# Designing a minibinder for a HepT-like domain-containing protein

The target is a HepT-like domain-containing protein from unclassified Caldilineaceae, or possibly one domain of it.

Target sequence: MSANEFEQEVHFGLENLTRVRSNVIHIISQDVDEIVRRSALTYECFGYYNAFEHLILRFIKFLRREKPTGPFSHREALQALDAMVTEYRVTMKPQTLRICLELMAFRHVATKIYGFLIDEAKLAVIVGRIVDSHDSIVSLVEDLLREVLQSNED

Starting binder sequence: MTLEEFEKFMDELIQDAKESAEQGRELDEALADAYLVAGITYARNREEIGITKEEFIKLFKERAKEILN

Folding the sequences together gives this model.
Amino acid sequence: MSANEFEQEVHFGLENLTRVRSNVIHIISQDVDEIVRRSALTYECFGYYNAFEHLILRFIKFLRREKPTGPFSHREALQALDAMVTEYRVTMKPQTLRICLELMAFRHVATKIYGFLIDEAKLAVIVGRIVDSHDSIVSLVEDLLREVLQSNED
Amino acid sequence: MTLEEFEKFMDELIQDAKESAEQGRELDEALADAYLVAGITYARNREEIGITKEEFIKLFKERAKEILN
């Protein structure tokens, strides 16, 4: 994959994250049944995590690192992100790590097709953190992209 | 980040793990995730936090026991 193709893929992934955050904000404001709101927010929170993990996998693939697989893949993805951030001397806030942990733990909560099995308080915390942390996550990804592309100019 | 700020952050991670386990997640898995994030945060802030890795490990175990009790 060329650096230009990689850069385009990362920007597309950032657009996906931004769209999901916008959907979350929109859903919060809707006058709908609580079961509907909770199910829609649960879906979007999973979408945010999946979009972010996919971005991490794009960096892993471009940098030719070992792709996380198996039952502990979320930890391997976080460790890979930490390693890349350290290698390229990019700042990553502890709260960014915390939201990644919470999103990954969220997928293990009983989120059946009905959605209302999820603890409302936990969902509200995750929703709030996505809304408030999104800009920091985008900045992290943009900083890492910049440093990776600079190193790859050779 | 000071030691006091780190202790508060670590307690929040452990509390999140406890709540996740109450919602059906395997406790050892939830604690392993909390430990991973706490460990990364400790390593990045080690100089200011001012405790050794061994002291961090002991502190995490002690706080986990207290919060889960």
């Amino acid at each position: 994959m060329s650096a230009n193709e990689f850069e385009q893929e990362v920007h597309f992934g950032l657009e996906n994250l931004t769209r999901v955050r916008s959907n979350v904000i929109h859903i919060i404001s809707q006058d709908v049944d609580e079961i509907v709101r909770r199910s829609a927010l649960t879906y979007e929170c999973f979408g945010y995590y999946n979009a972010f993990e996919h971005l991490i996998l794009r960096f892993i693939k471009f940098l030719r690192r070992e792709k996380p697989t198996g039952p502990f893949s979320h930890r391997e993805a976080l460790q890979a992100l930490d390693a890349m951030v350290t290698e390229y001397r990019v700042t990553m806030k502890p709260q960014t790590l915390r939201i990644c942990l919470e999103l990954m733990a969220f997928r293990h909560v009983a989120t059946k097709i009905y959605g209302f099995l999820i603890d409302e308080a936990k969902l509200a915390v995750i929703v709030g953190r996505i809304v408030d942390s999104h800009d920091s996550i985008v900045s992290l990804v943009e900083d890492l992209l910049r440093e990776v592309l600079q190193s790859n100019e050779d | 980040m000071t030691l006091e700020e780190f202790e508060k952050f670590m307690d929040e991670l452990i509390q999140d793990a406890k709540e996740s386990a109450e919602q059906g997640r395997e406790l050892d898995e939830a604690l392993a995730d909390a430990y991973l994030v706490a460990g990364i945060t400790y390593a990045r802030n080690r100089e200011e936090i001012g405790i050794t890795k061994e002291e961090f490990i002991k502190l995490f175990k002690e706080r986990a026991k207290e919060i889960l009790n």

Every structure and outcome here is a computer prediction, with no laboratory measurement behind it.

## The middle of the binding face

The binder's Asp33 contacts target His74 and Leu101 and forms a salt bridge with target Arg75. Is binding impaired by tyrosine in place of Asp33?

Yes, predicted binding is severely impaired, and no reliable complex emerges. The site probably needs a small, negative side chain. The starting sequence remains the working design.

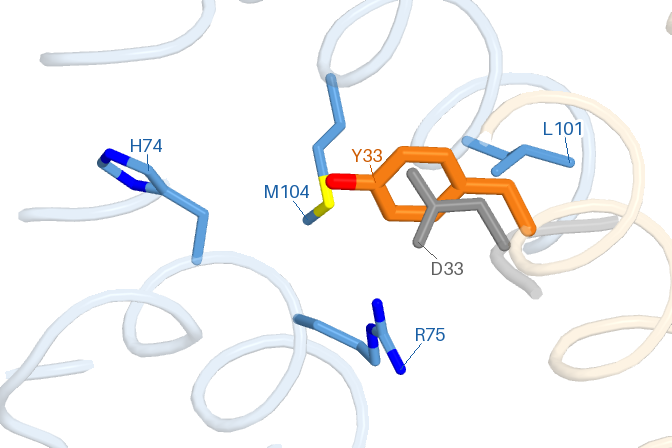
Tyrosine in place of Asp33 near target His74, Arg75 and Leu101, with the old side chain gray, the new one orange and target residues blue. The close-ups each come from a single predicted structure, whose polar contacts are dashed; a bond that most other predictions lack is treated as absent in the text.

Binder Asp16 pairs with target Arg98 but sits near the like-charged Glu102, while binder Gln23 hydrogen-bonds to target Asp119. Evaluate isoleucine in place of Asp16 with methionine in place of Gln23: better binder, worse, or equivalent?

A much better binder, as modelled. Ile16 rests against target Leu101 and Glu102, and Met23 against Val109 and Lys122. Nonpolar packing and relief from repulsion plausibly outweigh the lost polar bonds, though the credit cannot be divided. Both mutations enter the working design.

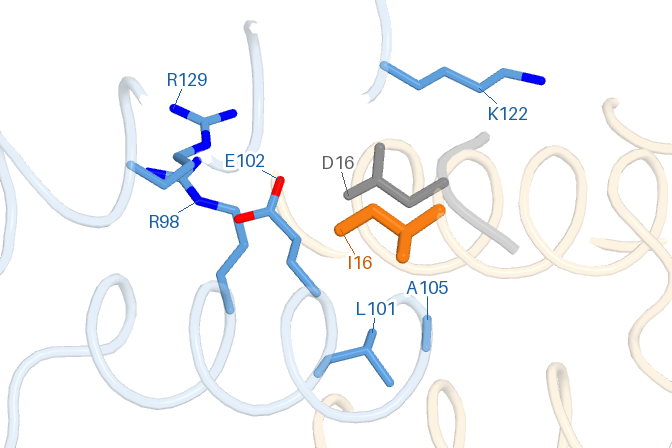
Isoleucine in place of Asp16 near target Arg98, Leu101 and Glu102.

Binder Ile16 now lies against target Leu101 and Glu102, and binder Ser20 grazes Ala105 and Val109. Would glutamate in place of Ile16 with alanine in place of Ser20 be an upgrade?

No, a large predicted downgrade. Glu16 forms salt bridges with target Arg98 and Arg129 but brings negative charge back beside Glu102, and Ala20 makes no lasting contact. Salt bridges seem a poor trade for packing here.

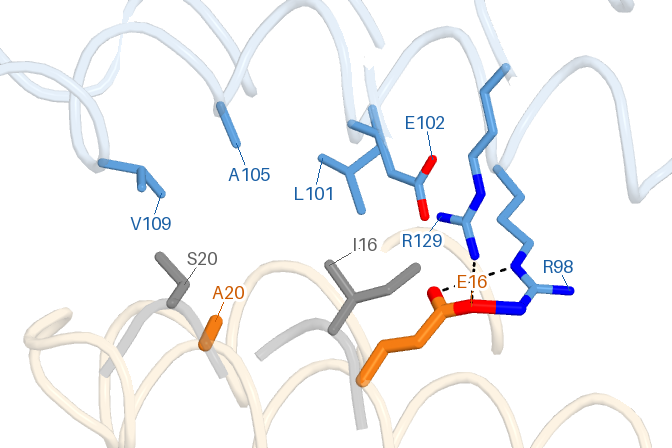
Glutamate in place of Ile16 and alanine in place of Ser20 near target Arg98, Glu102 and Ala105.

Binder Glu22 forms a salt bridge with target Lys122, and binder Glu29 only brushes Arg75. What is the effect of serine in place of Glu22 with isoleucine in place of Glu29?

Neutral: predicted binding is essentially unaltered, and neither mutation is kept. The new residues merely skim the same partners, suggesting that this salt bridge contributes little.

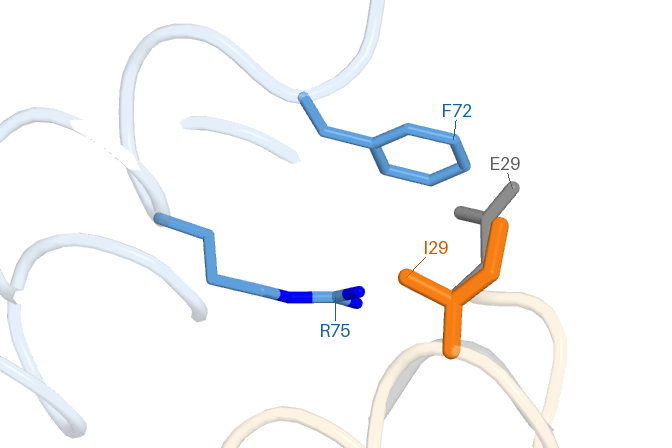
Isoleucine in place of Glu29 near target Phe72 and Arg75.

## The first helix and its surroundings

Binder Phe9 leans on target Pro94 and Arg98. How does tyrosine in place of Phe9 affect the bound state?

The bound state is predicted to be stabilised. The ring keeps both contacts, and its hydroxyl hydrogen-bonds to the backbone of Pro94, which likely explains the gain. Tyr9 joins the working design.

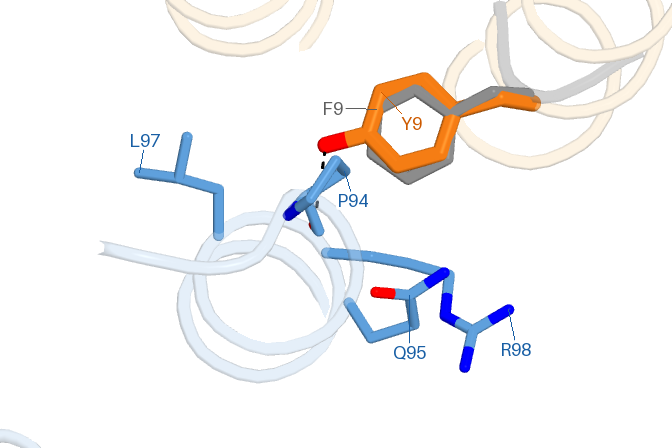
Tyrosine in place of Phe9 near target Pro94 and Arg98.

Binder Tyr9 makes that backbone bond, while Ile16 covers target Leu101 and Glu102. What is phenylalanine in place of Tyr9, with leucine in place of Ile16, likely to do to binding?

Likely diminish it greatly. Phe9 loses the hydrogen bond, while Leu16 touches the same partners as isoleucine. The drop exceeds what tyrosine gained, hinting that isoleucine's branched shape matters too.

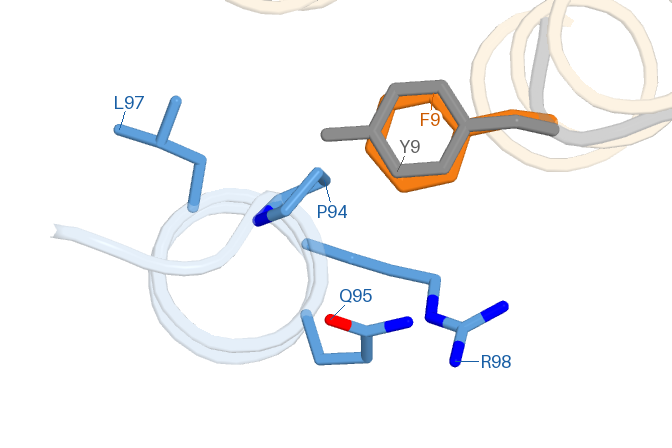
Phenylalanine in place of Tyr9 near target Pro94 and Arg98.

Binder Tyr35, on the second helix, has no persistent target contact. Is binding impaired by phenylalanine in place of Tyr35?

No, it is predicted to be preserved. Phe35 also stays clear of the target, so the hydroxyl appears dispensable. The working design is unchanged.

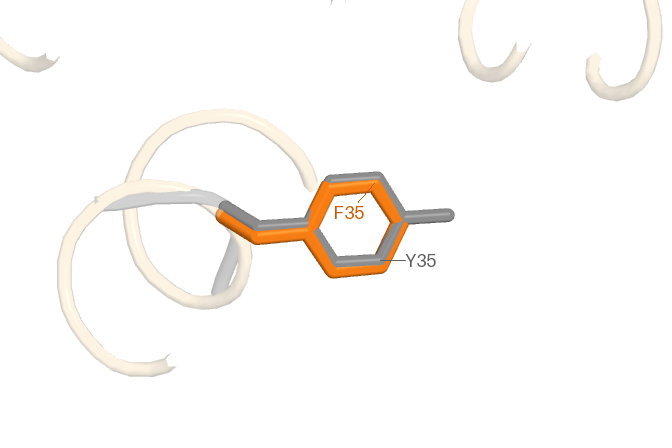
Phenylalanine in place of Tyr35, with no target residue close enough to draw.

Binder Ile16 packs against target Leu101 and Glu102, and Ser20 lightly meets Ala105 and Val109. Evaluate tyrosine in place of Ile16 with tryptophan in place of Ser20: better, worse, or equivalent?

A far worse binder in the prediction. Tyr16 hydrogen-bonds to target Glu102 and Arg129, and Trp20 spreads across Ala105, Phe106, Val109, Lys122 and Ile126. However, binder Met23, Arg25 and Asp33 each lose a contact, so the bulky rings may push their neighbours out of position.

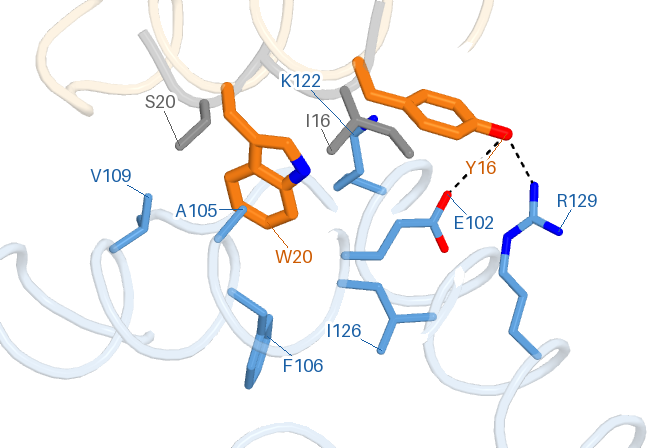
Tyrosine in place of Ile16 and tryptophan in place of Ser20 near target Glu102, Phe106 and Arg129.

Binder Tyr9 bonds to target Pro94. In the loop after the first helix, binder Arg25 hydrogen-bonds to target His108 but lies near the positive Arg75. Would phenylalanine in place of Tyr9 with leucine in place of Arg25 be an upgrade?

No, a predicted downgrade. Leu25 settles against target Ala105, His108 and Val109, but both hydrogen bonds disappear. Losing the Tyr9 hydroxyl could account for the decline, leaving leucine's own effect uncertain.

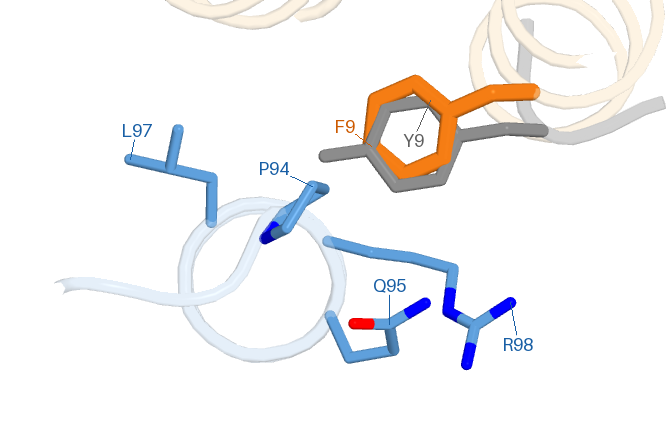
Phenylalanine in place of Tyr9 beside target Pro94, Leu97 and Arg98.

## The second helix and its neighbours

Binder Asp33 pairs with target Arg75 and touches Met104, while binder Val37 sits against Leu97 and Leu101. What is the effect of histidine in place of Asp33 with isoleucine in place of Val37?

Strongly unfavourable: predicted binding suffers, and no dependable pose is found. Replacing the aspartate with a ring is again a likely cause, although Ile37 may contribute.

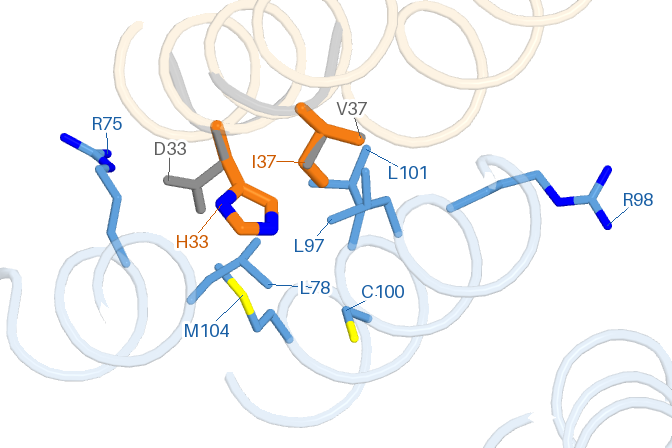
Histidine in place of Asp33 and isoleucine in place of Val37, overlaid on the earlier design's pose near target Arg75, Leu97 and Leu101.

Binder Glu19 rests on target Lys122, and the backbone of binder Glu29 now hydrogen-bonds to Arg75. How does serine in place of Glu19 with aspartate in place of Glu29 affect the bound state?

The modelled bound state is stabilised. Ser19 hardly reaches Lys122, Asp29 keeps the backbone bond, and binder Arg44 gains a hydrogen bond to the backbone of target Met92. The local contacts do not explain the improvement. Both mutations pass into the working design.

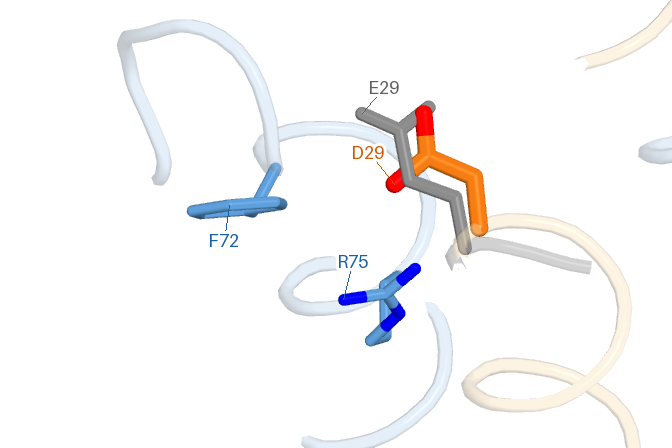
Aspartate in place of Glu29 near target Phe72 and Arg75.

Binder Glu22 pairs with target Lys122, and binder Leu36 lies against Arg75 and Gln79. What is alanine in place of Glu22, with phenylalanine in place of Leu36, likely to do to binding?

Likely diminish it. Ala22 lets go of the target. Phe36 keeps leucine's partners, but binder Asp29 loses its bond to Arg75. Since an earlier variant tolerated losing Glu22, the larger ring is the likelier cause.

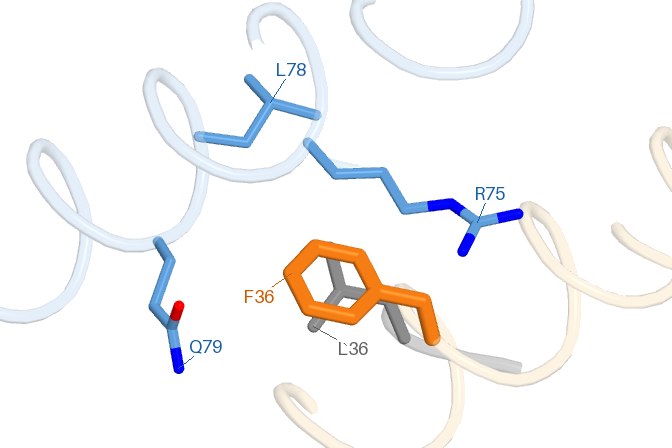
Phenylalanine in place of Leu36 near target Arg75, Leu78 and Gln79.

Binder Met23 contacts target Val109 and Lys122, and Val37 contacts Leu97 and Leu101. Is binding impaired by aspartate in place of Met23 with tyrosine in place of Val37?

Yes, the predicted impairment is large. Asp23 gains a salt bridge with Lys122, and Tyr37 additionally reaches target Leu78 and Cys100, but binder Arg25 and Arg44 each lose a hydrogen bond. Charge beside Val109, crowding around the ring, or both may be responsible.

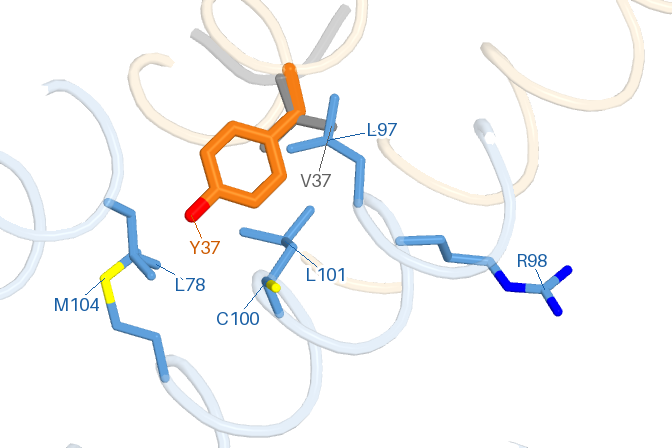
Tyrosine in place of Val37 near target Leu78, Leu97, Cys100 and Leu101.

Binder Ser19 skims target Lys122, while binder Ile40 packs against Asp82 and Leu97. Evaluate valine in place of Ser19 with tyrosine in place of Ile40: better, worse, or equivalent?

Much worse, by prediction. Val19 remains marginal, while Tyr40 trades target Leu97 for Gln79, and binder Arg44 loses its bond to Met92. Giving up the nonpolar contact with Leu97 is a plausible cause.

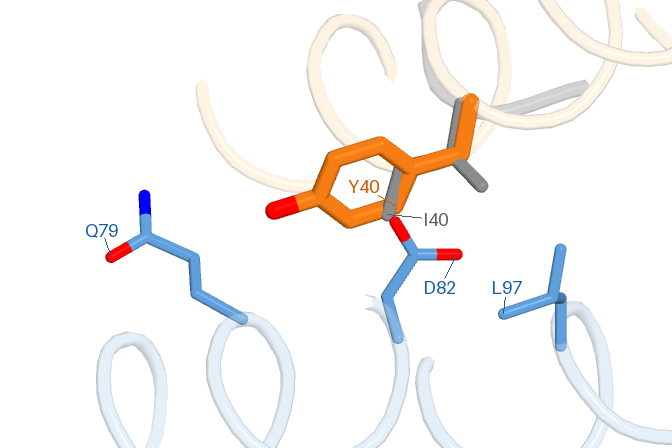
Tyrosine in place of Ile40 near target Gln79, Asp82 and Leu97.

Binder Ser20 grazes target Ala105 and Val109, and Asp33 engages Arg75 and Met104. Would asparagine in place of Ser20 with tyrosine in place of Asp33 be an upgrade?

No, a steep predicted downgrade, with no trustworthy complex. Tyr33 alone did the same to the starting design, so little can be learned about Asn20.

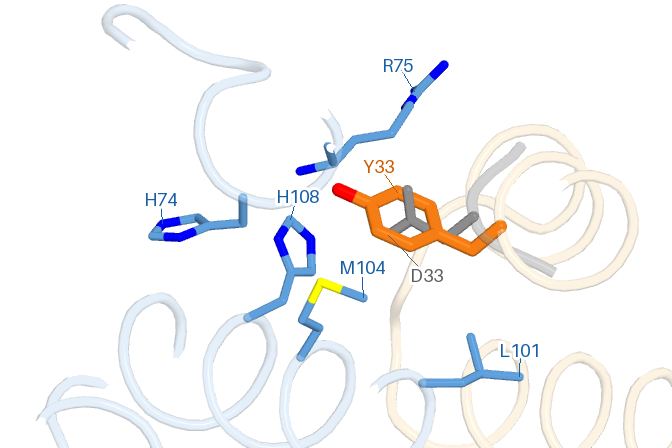
Tyrosine in place of Asp33 near target Arg75, Met104 and His108.

Binder Asp33 and Leu36 both meet target Arg75, and also touch Met104 and Gln79 respectively. What is the effect of glutamate in place of Asp33 with phenylalanine in place of Leu36?

Unfavourable: computed binding suffers. Glu33 hydrogen-bonds to target His108 instead of pairing with Arg75. Phe36 keeps leucine's contacts, while binder Asp29 again loses its backbone bond. Either mutation could be loosening the hold on Arg75.

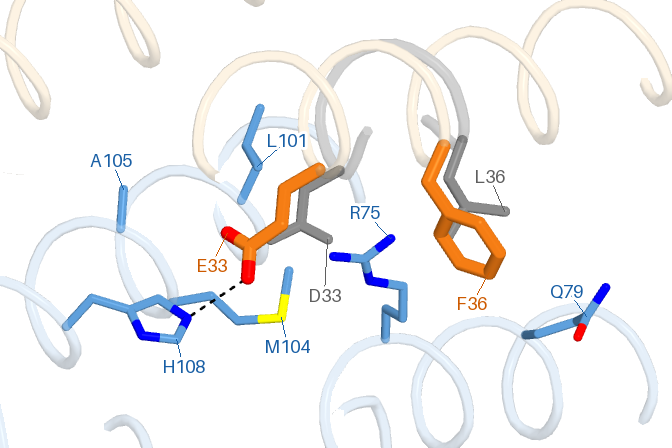
Glutamate in place of Asp33 and phenylalanine in place of Leu36 near target Arg75, Gln79 and His108.

## The third and first helices

Binder Glu62, on the third helix, makes no regular target contact. How does lysine in place of Glu62 affect the bound state?

The predicted bound state is about the same, and the mutation is not kept. Lys62 is probably too remote for the charge reversal to matter.

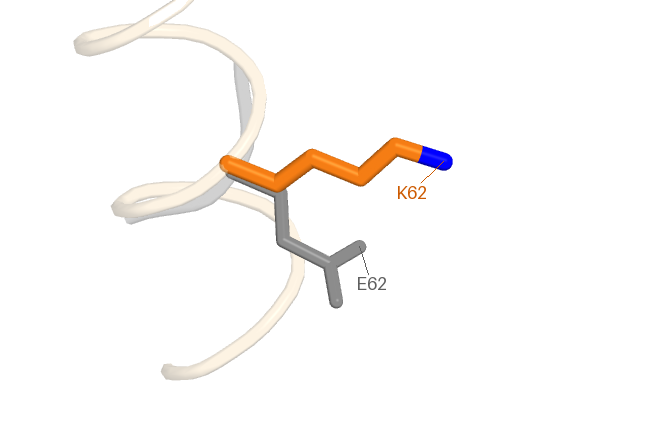
Lysine in place of Glu62, with no target residue near enough to show.

Binder Gln15, on the first helix, has no sustained target contact. What is glutamate in place of Gln15 likely to do to binding?

Likely nothing. Glu15 finds no partner either, which presumably makes its charge unimportant. The working design stands.

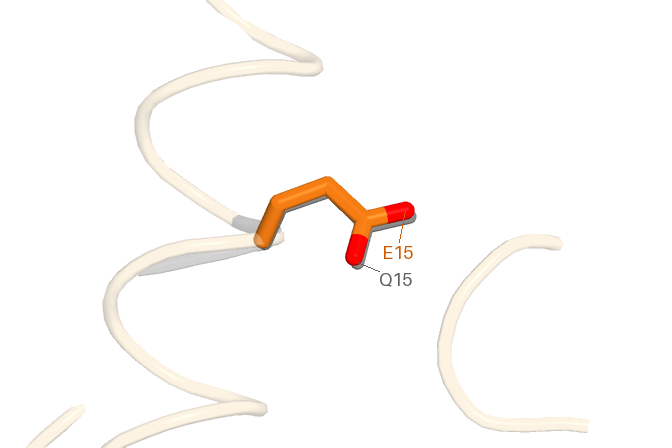
Glutamate in place of Gln15, with no target residue within drawing range.

## The whole interface

The best design carries Tyr9, Ile16, Ser19, Met23 and Asp29. It is predicted to bind far better than the start, with a confidently modelled interface.

Final binder sequence: MTLEEFEKYMDELIQIAKSSAEMGRELDDALADAYLVAGITYARNREEIGITKEEFIKLFKERAKEILN

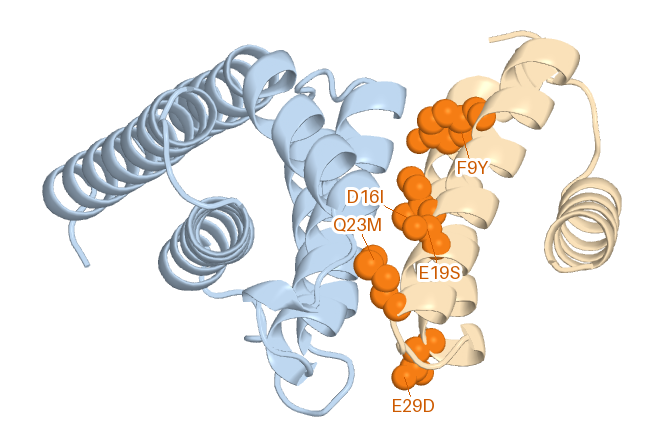
The final complex, with the target pale blue, the binder pale orange and side chains that differ from the start as orange spheres.

Along the binder's first helix, the predictions favour tyrosine at 9 to bond with the backbone of target Pro94, isoleucine at 16 over Leu101 and Glu102, and methionine at 23 against Val109 and Lys122. Along the second, they favour a short acid at 33 facing target Arg75, followed by aliphatic side chains: leucine at 36 beside Arg75 and Gln79, and valine at 37 and isoleucine at 40 against Leu97. Ser19 and Asp29 are favoured as a pair. Binder Glu12 and Arg44 form salt bridges with target Arg98 and Asp82, though neither is tested by mutation.

The predictions argue most clearly against a ring at binder position 33. With less certainty, because these mutations come in pairs, they also disfavour acids or leucine at 16, aspartate at 23, and aromatic bulk at 16, 20, 36, 37 and 40. This target appears to reward a close fit more than extra bulk or additional salt bridges.